Substitutions in an antibody Fv against a DUF3310 domain protein

The site on this DUF3310 domain protein is a largely helical surface where nonpolar side chains lie close to charged ones. A binder must shield the former from water while leaving the latter either solvated or paired. The binder here is an antibody Fv with heavy (HC) and light (LC) chain variable domains. All structures and binding outcomes are computed predictions, with no affinity measurements behind them.

Target sequence: MEVANTNNRKQIGGSHYEKMTIEPIDFITSNNMGFCEGNIIKYICRYKDKNGGEDLKKAKWYIDFLIKAYE

Starting design: VH: EVQLVQSGAEVKKPGSSVKVSCKASGGSFRNYMSSWVRQAPGQGLEWMGAIIPRLGTTNYAQKFQGRVTITADESTSTAYMELSSLRSEDTAVYYCARYDFRMDGFDYWGQGTLVTVSS VL: NFMLTQPHSVSESPGKTVTISCTRSSGNISDNDVQWYQQRPGSAPTTVIYEDDKRPSGVPDRFSGSIDSSSNSASLTISGLKTEDEADYYCQSDDFDRWELVFGGGTKLTVL

A model of the two together, with the target as the first chain:
Amino acid sequence: MEVANTNNRKQIGGSHYEKMTIEPIDFITSNNMGFCEGNIIKYICRYKDKNGGEDLKKAKWYIDFLIKAYE
Amino acid sequence: EVQLVQSGAEVKKPGSSVKVSCKASGGSFRNYMSSWVRQAPGQGLEWMGAIIPRLGTTNYAQKFQGRVTITADESTSTAYMELSSLRSEDTAVYYCARYDFRMDGFDYWGQGTLVTVSS
Amino acid sequence: NFMLTQPHSVSESPGKTVTISCTRSSGNISDNDVQWYQQRPGSAPTTVIYEDDKRPSGVPDRFSGSIDSSSNSASLTISGLKTEDEADYYCQSDDFDRWELVFGGGTKLTVL
């Protein structure tokens, strides 16, 4: 990723993320998903572009929370 | 349009309890986190706690643990906050707000309920 | 848990730019999303920035948010100040370990 030595410069569309074909928010709202499920999907869809491993930990937290709620 | 309508102002004596209601209309109730935030006169915002109505799960700020109880009635789309052992320092405007995971923040707020604690 | 510290007040002239800071006392500011709320006198707060730097529909693009990891802070910047921007502004982030929402102390913006 040489033109994007800051990981996306001079490359086509380089430094910005592109809008997904189906935005997670549209998927979540169209299916009337719950708060925890919506958060899981949000963090899974954004972690590469934002907080990396911290977002993955947040998704895991909501999964674990749902598991506990159904025990 | 989502709307949150709260119960009216209350005047309470120290040592008593207050229960404030927050009726949601125009949108989903059970799938959002319903939160309570208070603001003492001339002071900042202070988060008290929340409920996820579908799960019945609550969480309370440590400061209010043991004094606050938050409940929800899905059949009426209404959340309730009860604060017990009231003191003069509990005089504040109490807001309900809908927390939206899409924004990691509150997208709709009730109009606020003034609770005055005086002897 | 952590605190979010804001200046008590800031002021600036119409047409100018103001920046309001929000410093996190422990942990990393970048680990959790930062929201900003505007509260006009007598009104409930409204969101002006979410997820660090995004604007809700209807919020003018002269409102912007940013994160500075080196100072462990978030900032709300308002350019082209208007008298209607005079309000209290609060930052907010999550204490994910405690499952609590944390508000900053608030900043009174005066437009002179």
């Amino acid at each position: 990723m040489e033109v994007a030595n800051t990981n996306n410069r001079k490359q086509i569309g380089g430094s910005h993320y592109e809008k997904m074909t189906i935005e997670p928010i549209d998927f979540i709202t169209s299916n009337n998903m719950g708060f925890c499920e919506g958060n899981i999907i949000k963090y899974i869809c954004r972690y590469k572009d934002k907080n990396g491993g911290e977002d993955l930990k947040k998704a895991k937290w909501y999964i674990d929370f749902l598991i506990k709620a159904y025990e | 349009e989502v709307q949150l309508v709260q119960s009216g102002a209350e005047v309470k004596k120290p040592g008593s309890s207050v229960k404030v209601s927050c009726k949601a209309s125009g949108g989903s109730f059970r799938n959002y986190m319903s939160s309570w935030v208070r603001q003492a006169p001339g002071q900042g915002l202070e988060w008290m706690g929340a409920i996820i109505p579908r799960l019945g799960t609550t969480n309370y700020a440590q400061k209010f643990q043991g004094r606050v109880t938050i409940t929800a009635d899905e059949s009426t789309s209404t959340a309730y906050m009860e604060l017990s052992s009231l003191r003069s320092e509990d005089t504040a405007v109490y807001y309900c707000a809908r927390y939206d995971f899409r924004m990691d923040g509150f997208d709709y707020w009730g109009q606020g309920t003034l609770v005055t604690v005086s002897s | 848990n952590f605190m979010l510290t804001q200046p008590h007040s800031v002021s600036e002239s119409p047409g100018k730019t103001v920046t309001i800071s929000c410093t996190r006392s422990s942990g990393n500011i970048s680990d959790n999303d930062v929201q900003w709320y505007q509260q006009r006198p007598g009104s409930a707060p409204t969101t002006v920035i979410y997820e660090d730097d995004k604007r809700p529909s209807g919020v003018p693009d002269r409102f912007s948010g940013s994160i500075d990891s080196s100072s462990n802070s978030a900032s709300l910047t308002i350019s082209g100040l208007k008298t209607e921007d005079e309000a209290d502004y609060y930052c907010q982030s999550d204490d994910f370990d405690r499952w609590e929402l944390v508000f900053g102390g608030g900043t009174k913006l005066t437009v002179l």

Numbering runs sequentially along each chain and follows no antibody scheme. Binder residues are marked HC or LC, and unmarked residues belong to the target. Each trial is compared with the working design, the best variant up to that point.

Trial 1 combines HC M33A in CDR-H1, where methionine rests against Phe35, with HC R54I in CDR-H2, where arginine forms a salt bridge with Glu37. Put simply, the binder is predicted to hold about as tightly as before. The pose shifts, alanine still meets Phe35, and isoleucine finds no stable partner, suggesting that the salt bridge is dispensable here.

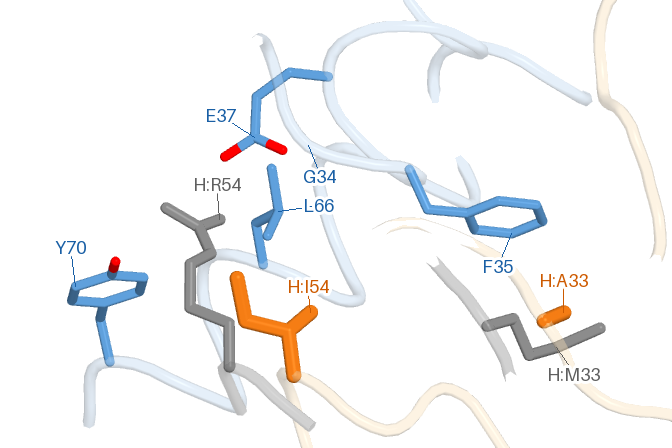
HC M33A and HC R54I near Phe35 and Glu37, with old side chains gray, new ones orange and target residues blue. Here and below, any dashes link polar atoms that lie close in one sampled model; the text follows the consensus of the predictions, so the two can differ.

Trial 2 pairs HC M33A, again at Phe35, with LC W99Y in CDR-L3, where tryptophan lies against Trp61 and Tyr62. The computation leaves binding essentially unchanged. Tyrosine retains only Trp61, while HC Leu55 moves from Phe65 to Leu66 and HC Asn59 reaches Phe65. This repacking may offset the smaller ring.

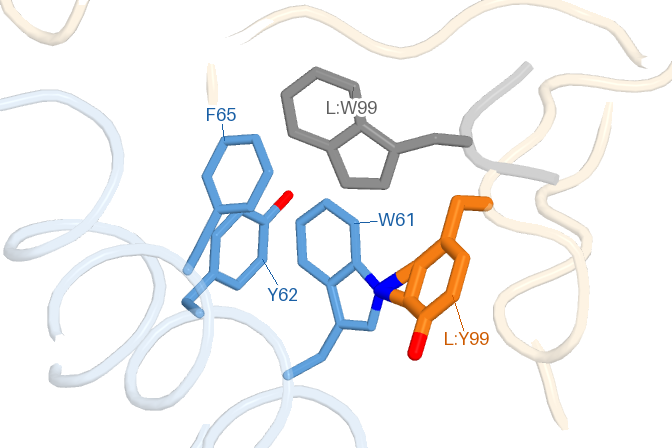
LC W99Y with Trp61, Tyr62 and Phe65.

Trial 3 makes HC M33A alone, shortening the side chain that faces Phe35. If this substitution were made, binding would probably be unaffected. Alanine preserves the contact, so the rest of the methionine appears to add little. The starting design remains the working design.

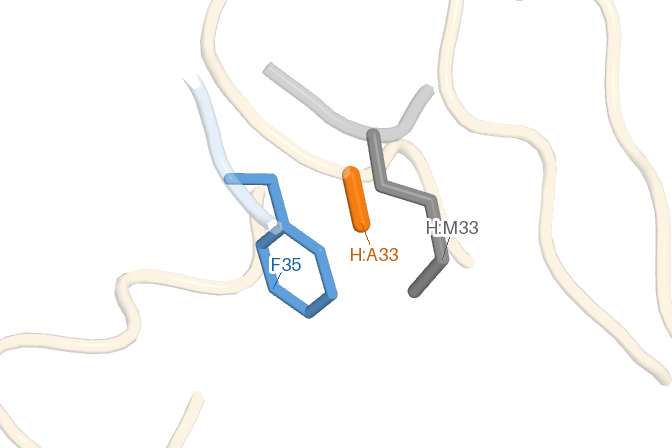
HC M33A beside Phe35.

Trial 4 introduces HC Y99M in CDR-H3, where tyrosine also presses on Phe35. In the model, this variant looks like a better binder than the working design, and it is carried forward. Methionine keeps the Phe35 contact as the pose shifts and HC Leu55 leaves Phe65. A flexible, nonpolar chain may fit around the target ring more easily than a rigid phenol does.

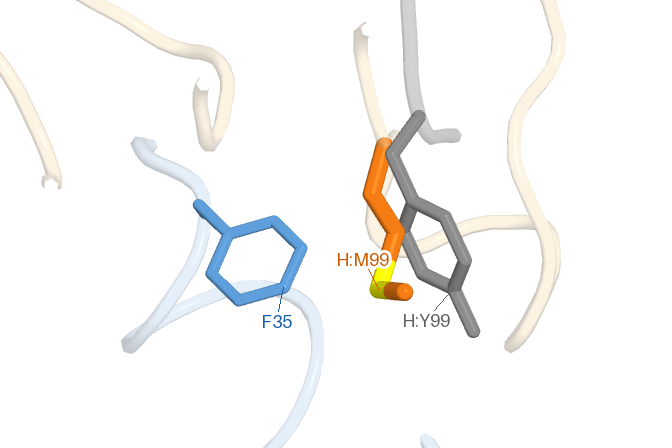
HC Y99M beside Phe35.

Trial 5 joins HC M33A, facing Phe35, to HC I52V in CDR-H2, where isoleucine touches Phe35 and Phe65. Introduced together, they improve predicted binding, and both are kept. Alanine stays on Phe35, valine retains only Phe65, and HC Thr57 gains Ala69. Smaller side chains may relieve crowding around Phe35. Neither substitution earns sole credit, since HC M33A was neutral by itself only on an earlier background.

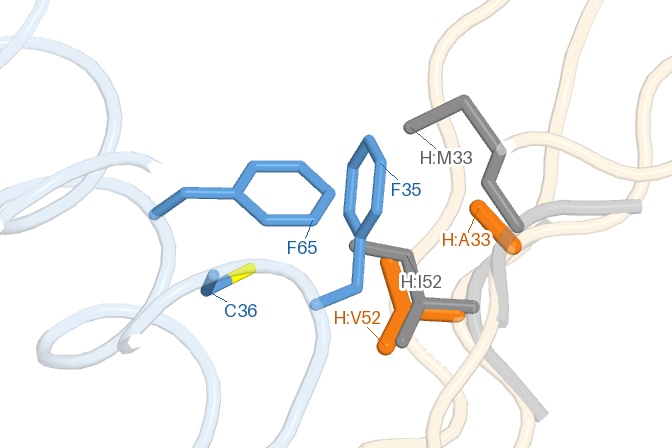
HC I52V and HC M33A with Phe35, Cys36 and Phe65.

Trial 6 combines HC Y32T in CDR-H1, where tyrosine grazes Phe35, with LC F96Y in CDR-L3, where phenylalanine contacts Lys58, Trp61 and Tyr62. Predicted binding holds steady. Threonine remains peripheral. The new tyrosine keeps Lys58 and trades the aromatic contacts for Lys57, including a hydrogen bond to its backbone. Among other changes, LC Asp94 gains a salt bridge with Lys58, while CDR-L1 loses backbone hydrogen bonds to Asn51 and Lys58. Gains and losses plausibly cancel, and the pair is not kept.

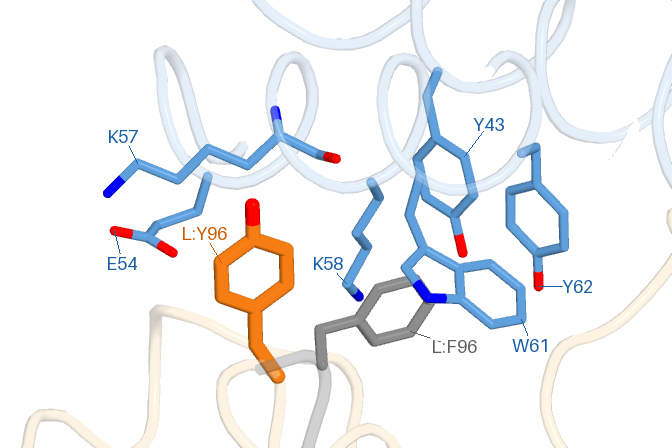
LC F96Y with Lys57, Lys58, Trp61 and Tyr62.

Trial 7 makes HC Y32F, removing the hydroxyl from the ring that skims Phe35. In short, the binder is expected to stick much as before. Phenylalanine is just as marginal a contact as tyrosine or threonine, suggesting that this side chain contributes little.

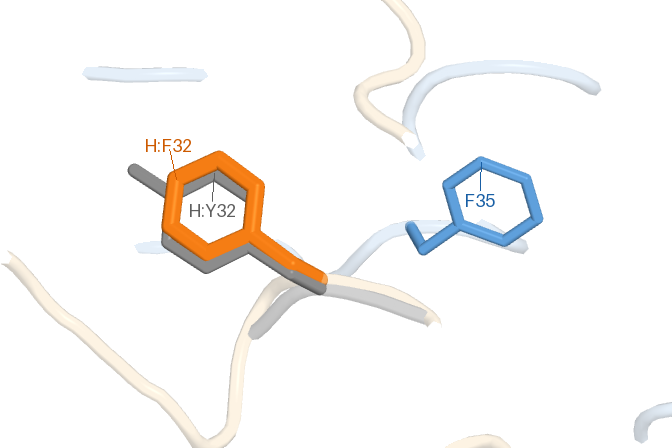
HC Y32F near Phe35.

Trial 8 introduces LC D94L in CDR-L3, where aspartate has no lasting contact with the target. The substitution is predicted to strengthen binding greatly and joins the working design. Leucine only brushes Tyr62. Elsewhere, LC Phe96 gains packing with Tyr43 and HC Asn31 with Asn32, while LC Glu51 loses its salt bridge to Lys42. The direct contact does not explain so large a gain. Removing a poorly paired charge may lower the cost of excluding water, or leucine may settle the loop against the target's aromatic residues.

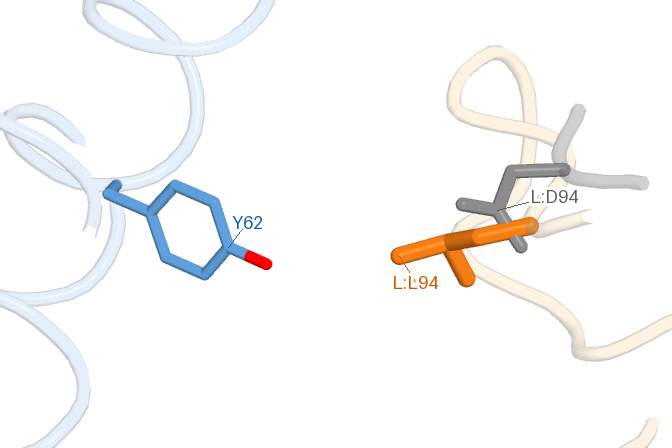
LC D94L near Tyr62.

Trial 9 combines HC F101Y in CDR-H3 with LC W99Y. The phenylalanine sits against Ile25, Ile28, Thr29, Gly38 and Asn39, with a backbone hydrogen bond to Lys42. The tryptophan spans Phe35, Trp61 and Tyr62 and hydrogen bonds to Tyr62. With both made, binding would probably stay about the same. HC Tyr101 gives up Ile25 and Thr29, and LC Tyr99 gives up Phe35, but their hydrogen bonds persist and HC Arg102 takes up Ile25. Tyrosine seems to preserve enough packing at both sites, though neither change is retained.

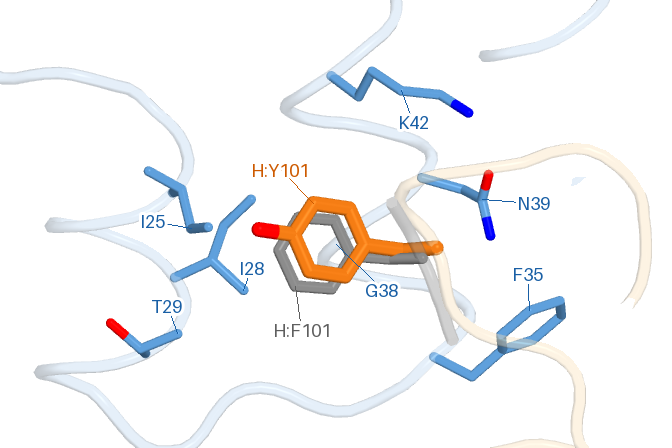
HC F101Y with Ile25, Ile28, Thr29, Gly38, Asn39 and Lys42.

Trial 10 makes HC A33V, enlarging the alanine that touches Phe35. The modelled variant looks neither better nor worse than the working design. Valine maintains the contact, HC Arg54 and HC Leu55 reach Tyr70, and HC Leu55 leaves Leu66. The position apparently accepts nonpolar side chains of several sizes.

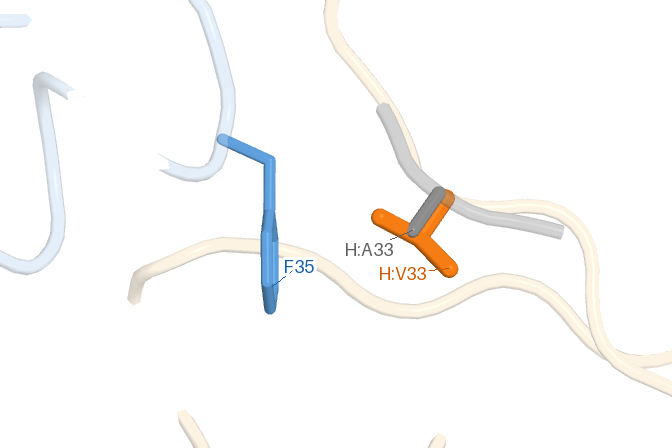
HC A33V beside Phe35.

Trial 11 introduces HC R102L in CDR-H3, where arginine makes only glancing contact with Ile25, Thr29 and Lys42. In this binder, the substitution has no appreciable effect on predicted binding. Leucine settles against Arg9 and Ile25, but HC Phe101 loses Thr29, so packing may simply be redistributed.

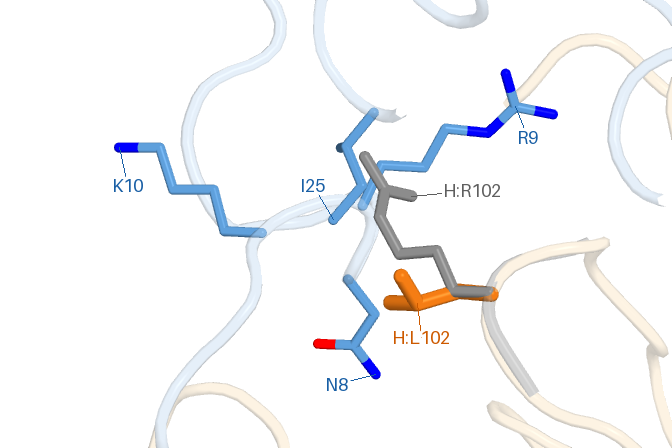
HC R102L near Arg9 and Ile25, with the old binder laid onto the new pose.

Trial 12 combines HC N31I in CDR-H1 with HC M99Y. The asparagine lies against Asn32 and Gly34, hydrogen bonds to Asn32, and pairs backbone to backbone with Phe35, whose ring the methionine touches. Predicted binding deteriorates sharply, and the pair is dropped. The pose shifts, leaving isoleucine with faint contacts and no hydrogen bonds. Tyrosine still meets Phe35, and HC Arg30 picks up Asn32, but HC Val52 moves from Phe65 to Phe35 and HC Leu55 loses Leu66 and Ala69. Lost polar anchoring and renewed bulk at Phe35 may both contribute, the latter in keeping with trial 4.

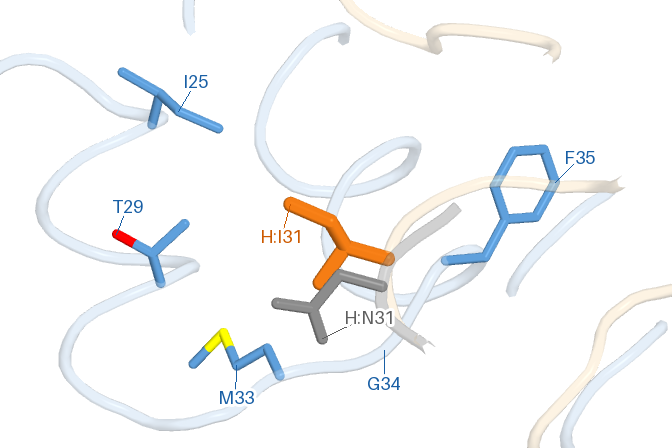
HC N31I near Met33, Gly34 and Phe35, with the old binder laid onto the new pose.

Trial 13 pairs HC S28Y in CDR-H1 with HC N59D in CDR-H2, whose original residues lightly touch Asn32 and Trp61, respectively. Put simply, the predicted grip on the target stays about the same. Tyrosine rests on Asn32, and aspartate has no consistent partner. Both positions are probably too peripheral to matter much.

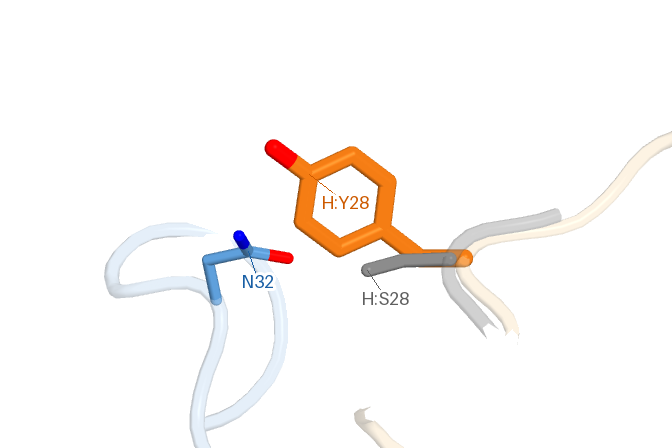
HC S28Y beside Asn32.

Trial 14 combines HC N31I, at the asparagine bonded to Asn32 and Phe35, with HC F101R, at the ring covering the patch around Ile28. The pair is predicted to weaken binding and is set aside. Isoleucine again lacks the hydrogen bonds. Arginine lies along Ile28, Gly34, Phe35 and Gly38 and bonds to the Met33 backbone, but the backbone bond to Lys42 is gone. A charge may suit this largely nonpolar patch poorly, although the loss could also come from HC N31I.

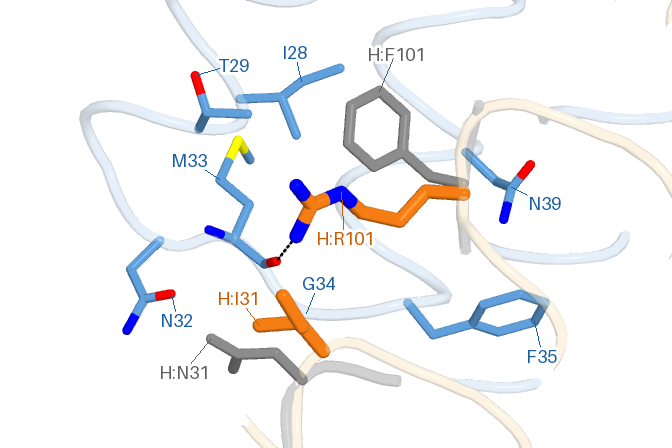
HC F101R and HC N31I with Ile28, Asn32, Met33, Gly34 and Phe35.

Trial 15 makes LC E51D in CDR-L2, where glutamate forms salt bridges with Arg46 and Lys50. If this substitution were made, binding would probably be little changed. The shorter aspartate scarcely reaches Arg46. LC Asp33 and LC Asp52 engage the same basic patch, which may make the lost bridges redundant.

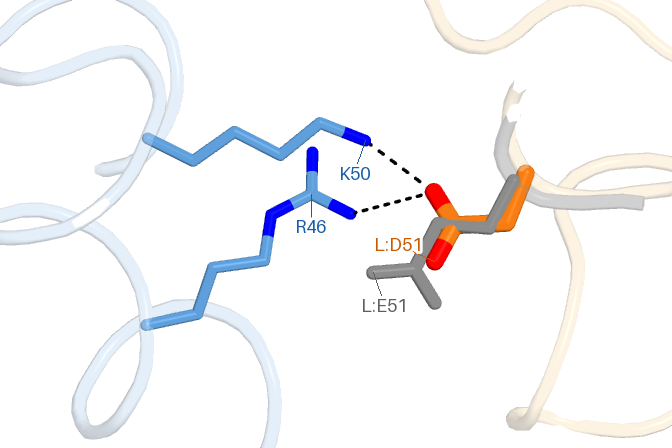
LC E51D with Arg46 and Lys50.

Trial 16 introduces HC L55R in CDR-H2, where leucine contacts Leu66 and Ala69. In the prediction, this variant looks about as good a binder as the working design and is not adopted. Arginine lies against Ala69 and Tyr70, perhaps packing through its hydrocarbon stem while its charge stays in water.

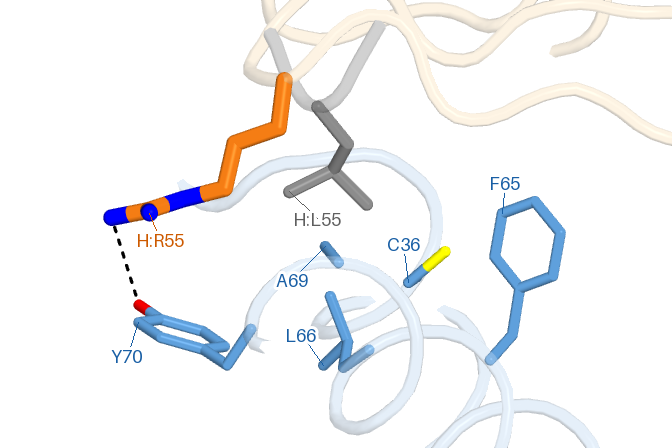
HC L55R with Leu66, Ala69 and Tyr70.

The best design overall is the working design from trial 8, carrying HC M33A, HC I52V, HC Y99M and LC D94L. It is predicted to bind far better than the start, and its interface is modelled with confidence.

Final design: VH: EVQLVQSGAEVKKPGSSVKVSCKASGGSFRNYASSWVRQAPGQGLEWMGAIVPRLGTTNYAQKFQGRVTITADESTSTAYMELSSLRSEDTAVYYCARMDFRMDGFDYWGQGTLVTVSS VL: NFMLTQPHSVSESPGKTVTISCTRSSGNISDNDVQWYQQRPGSAPTTVIYEDDKRPSGVPDRFSGSIDSSSNSASLTISGLKTEDEADYYCQSLDFDRWELVFGGGTKLTVL

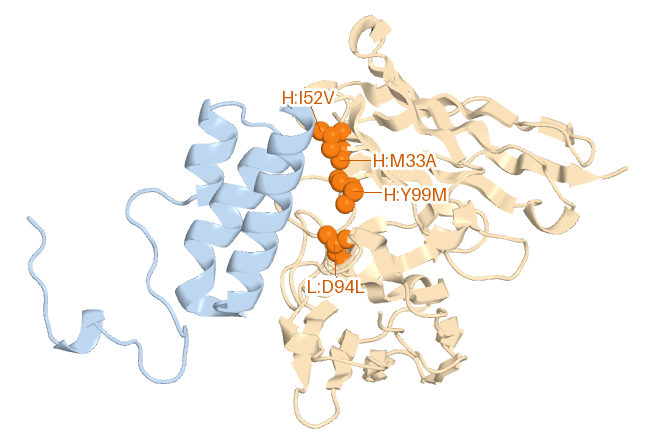
The final complex, with the target pale blue, the binder pale orange and side chains that differ from the start as orange spheres.

The predictions favor nonpolar, uncrowded packing around Phe35, with methionine over tyrosine at HC position 99 and alanine or valine at HC position 33 alongside HC Val52. They strongly favor leucine over aspartate at LC position 94, near Tyr62. Aromatic rings provide much of the remaining packing: HC Phe101 covers the Ile28 patch, while LC Phe96 and LC Trp99 cover Trp61 and Tyr62. Tyrosine is tolerated at each in the combinations tried.

The favored design also keeps HC Asn31 hydrogen bonded to Asn32 and Phe35, and presents acidic side chains to the target's basic ones, with HC Asp104 at Lys42 and LC Asp33, LC Glu51 and LC Asp52 at the Arg46 and Lys50 patch. Not every salt bridge appears necessary, and the substitutions tried at HC positions 28, 32, 54, 55, 59 and 102 offer no predicted gain. The predictions argue against isoleucine at HC position 31 combined with either tyrosine at HC position 99 or arginine at HC position 101.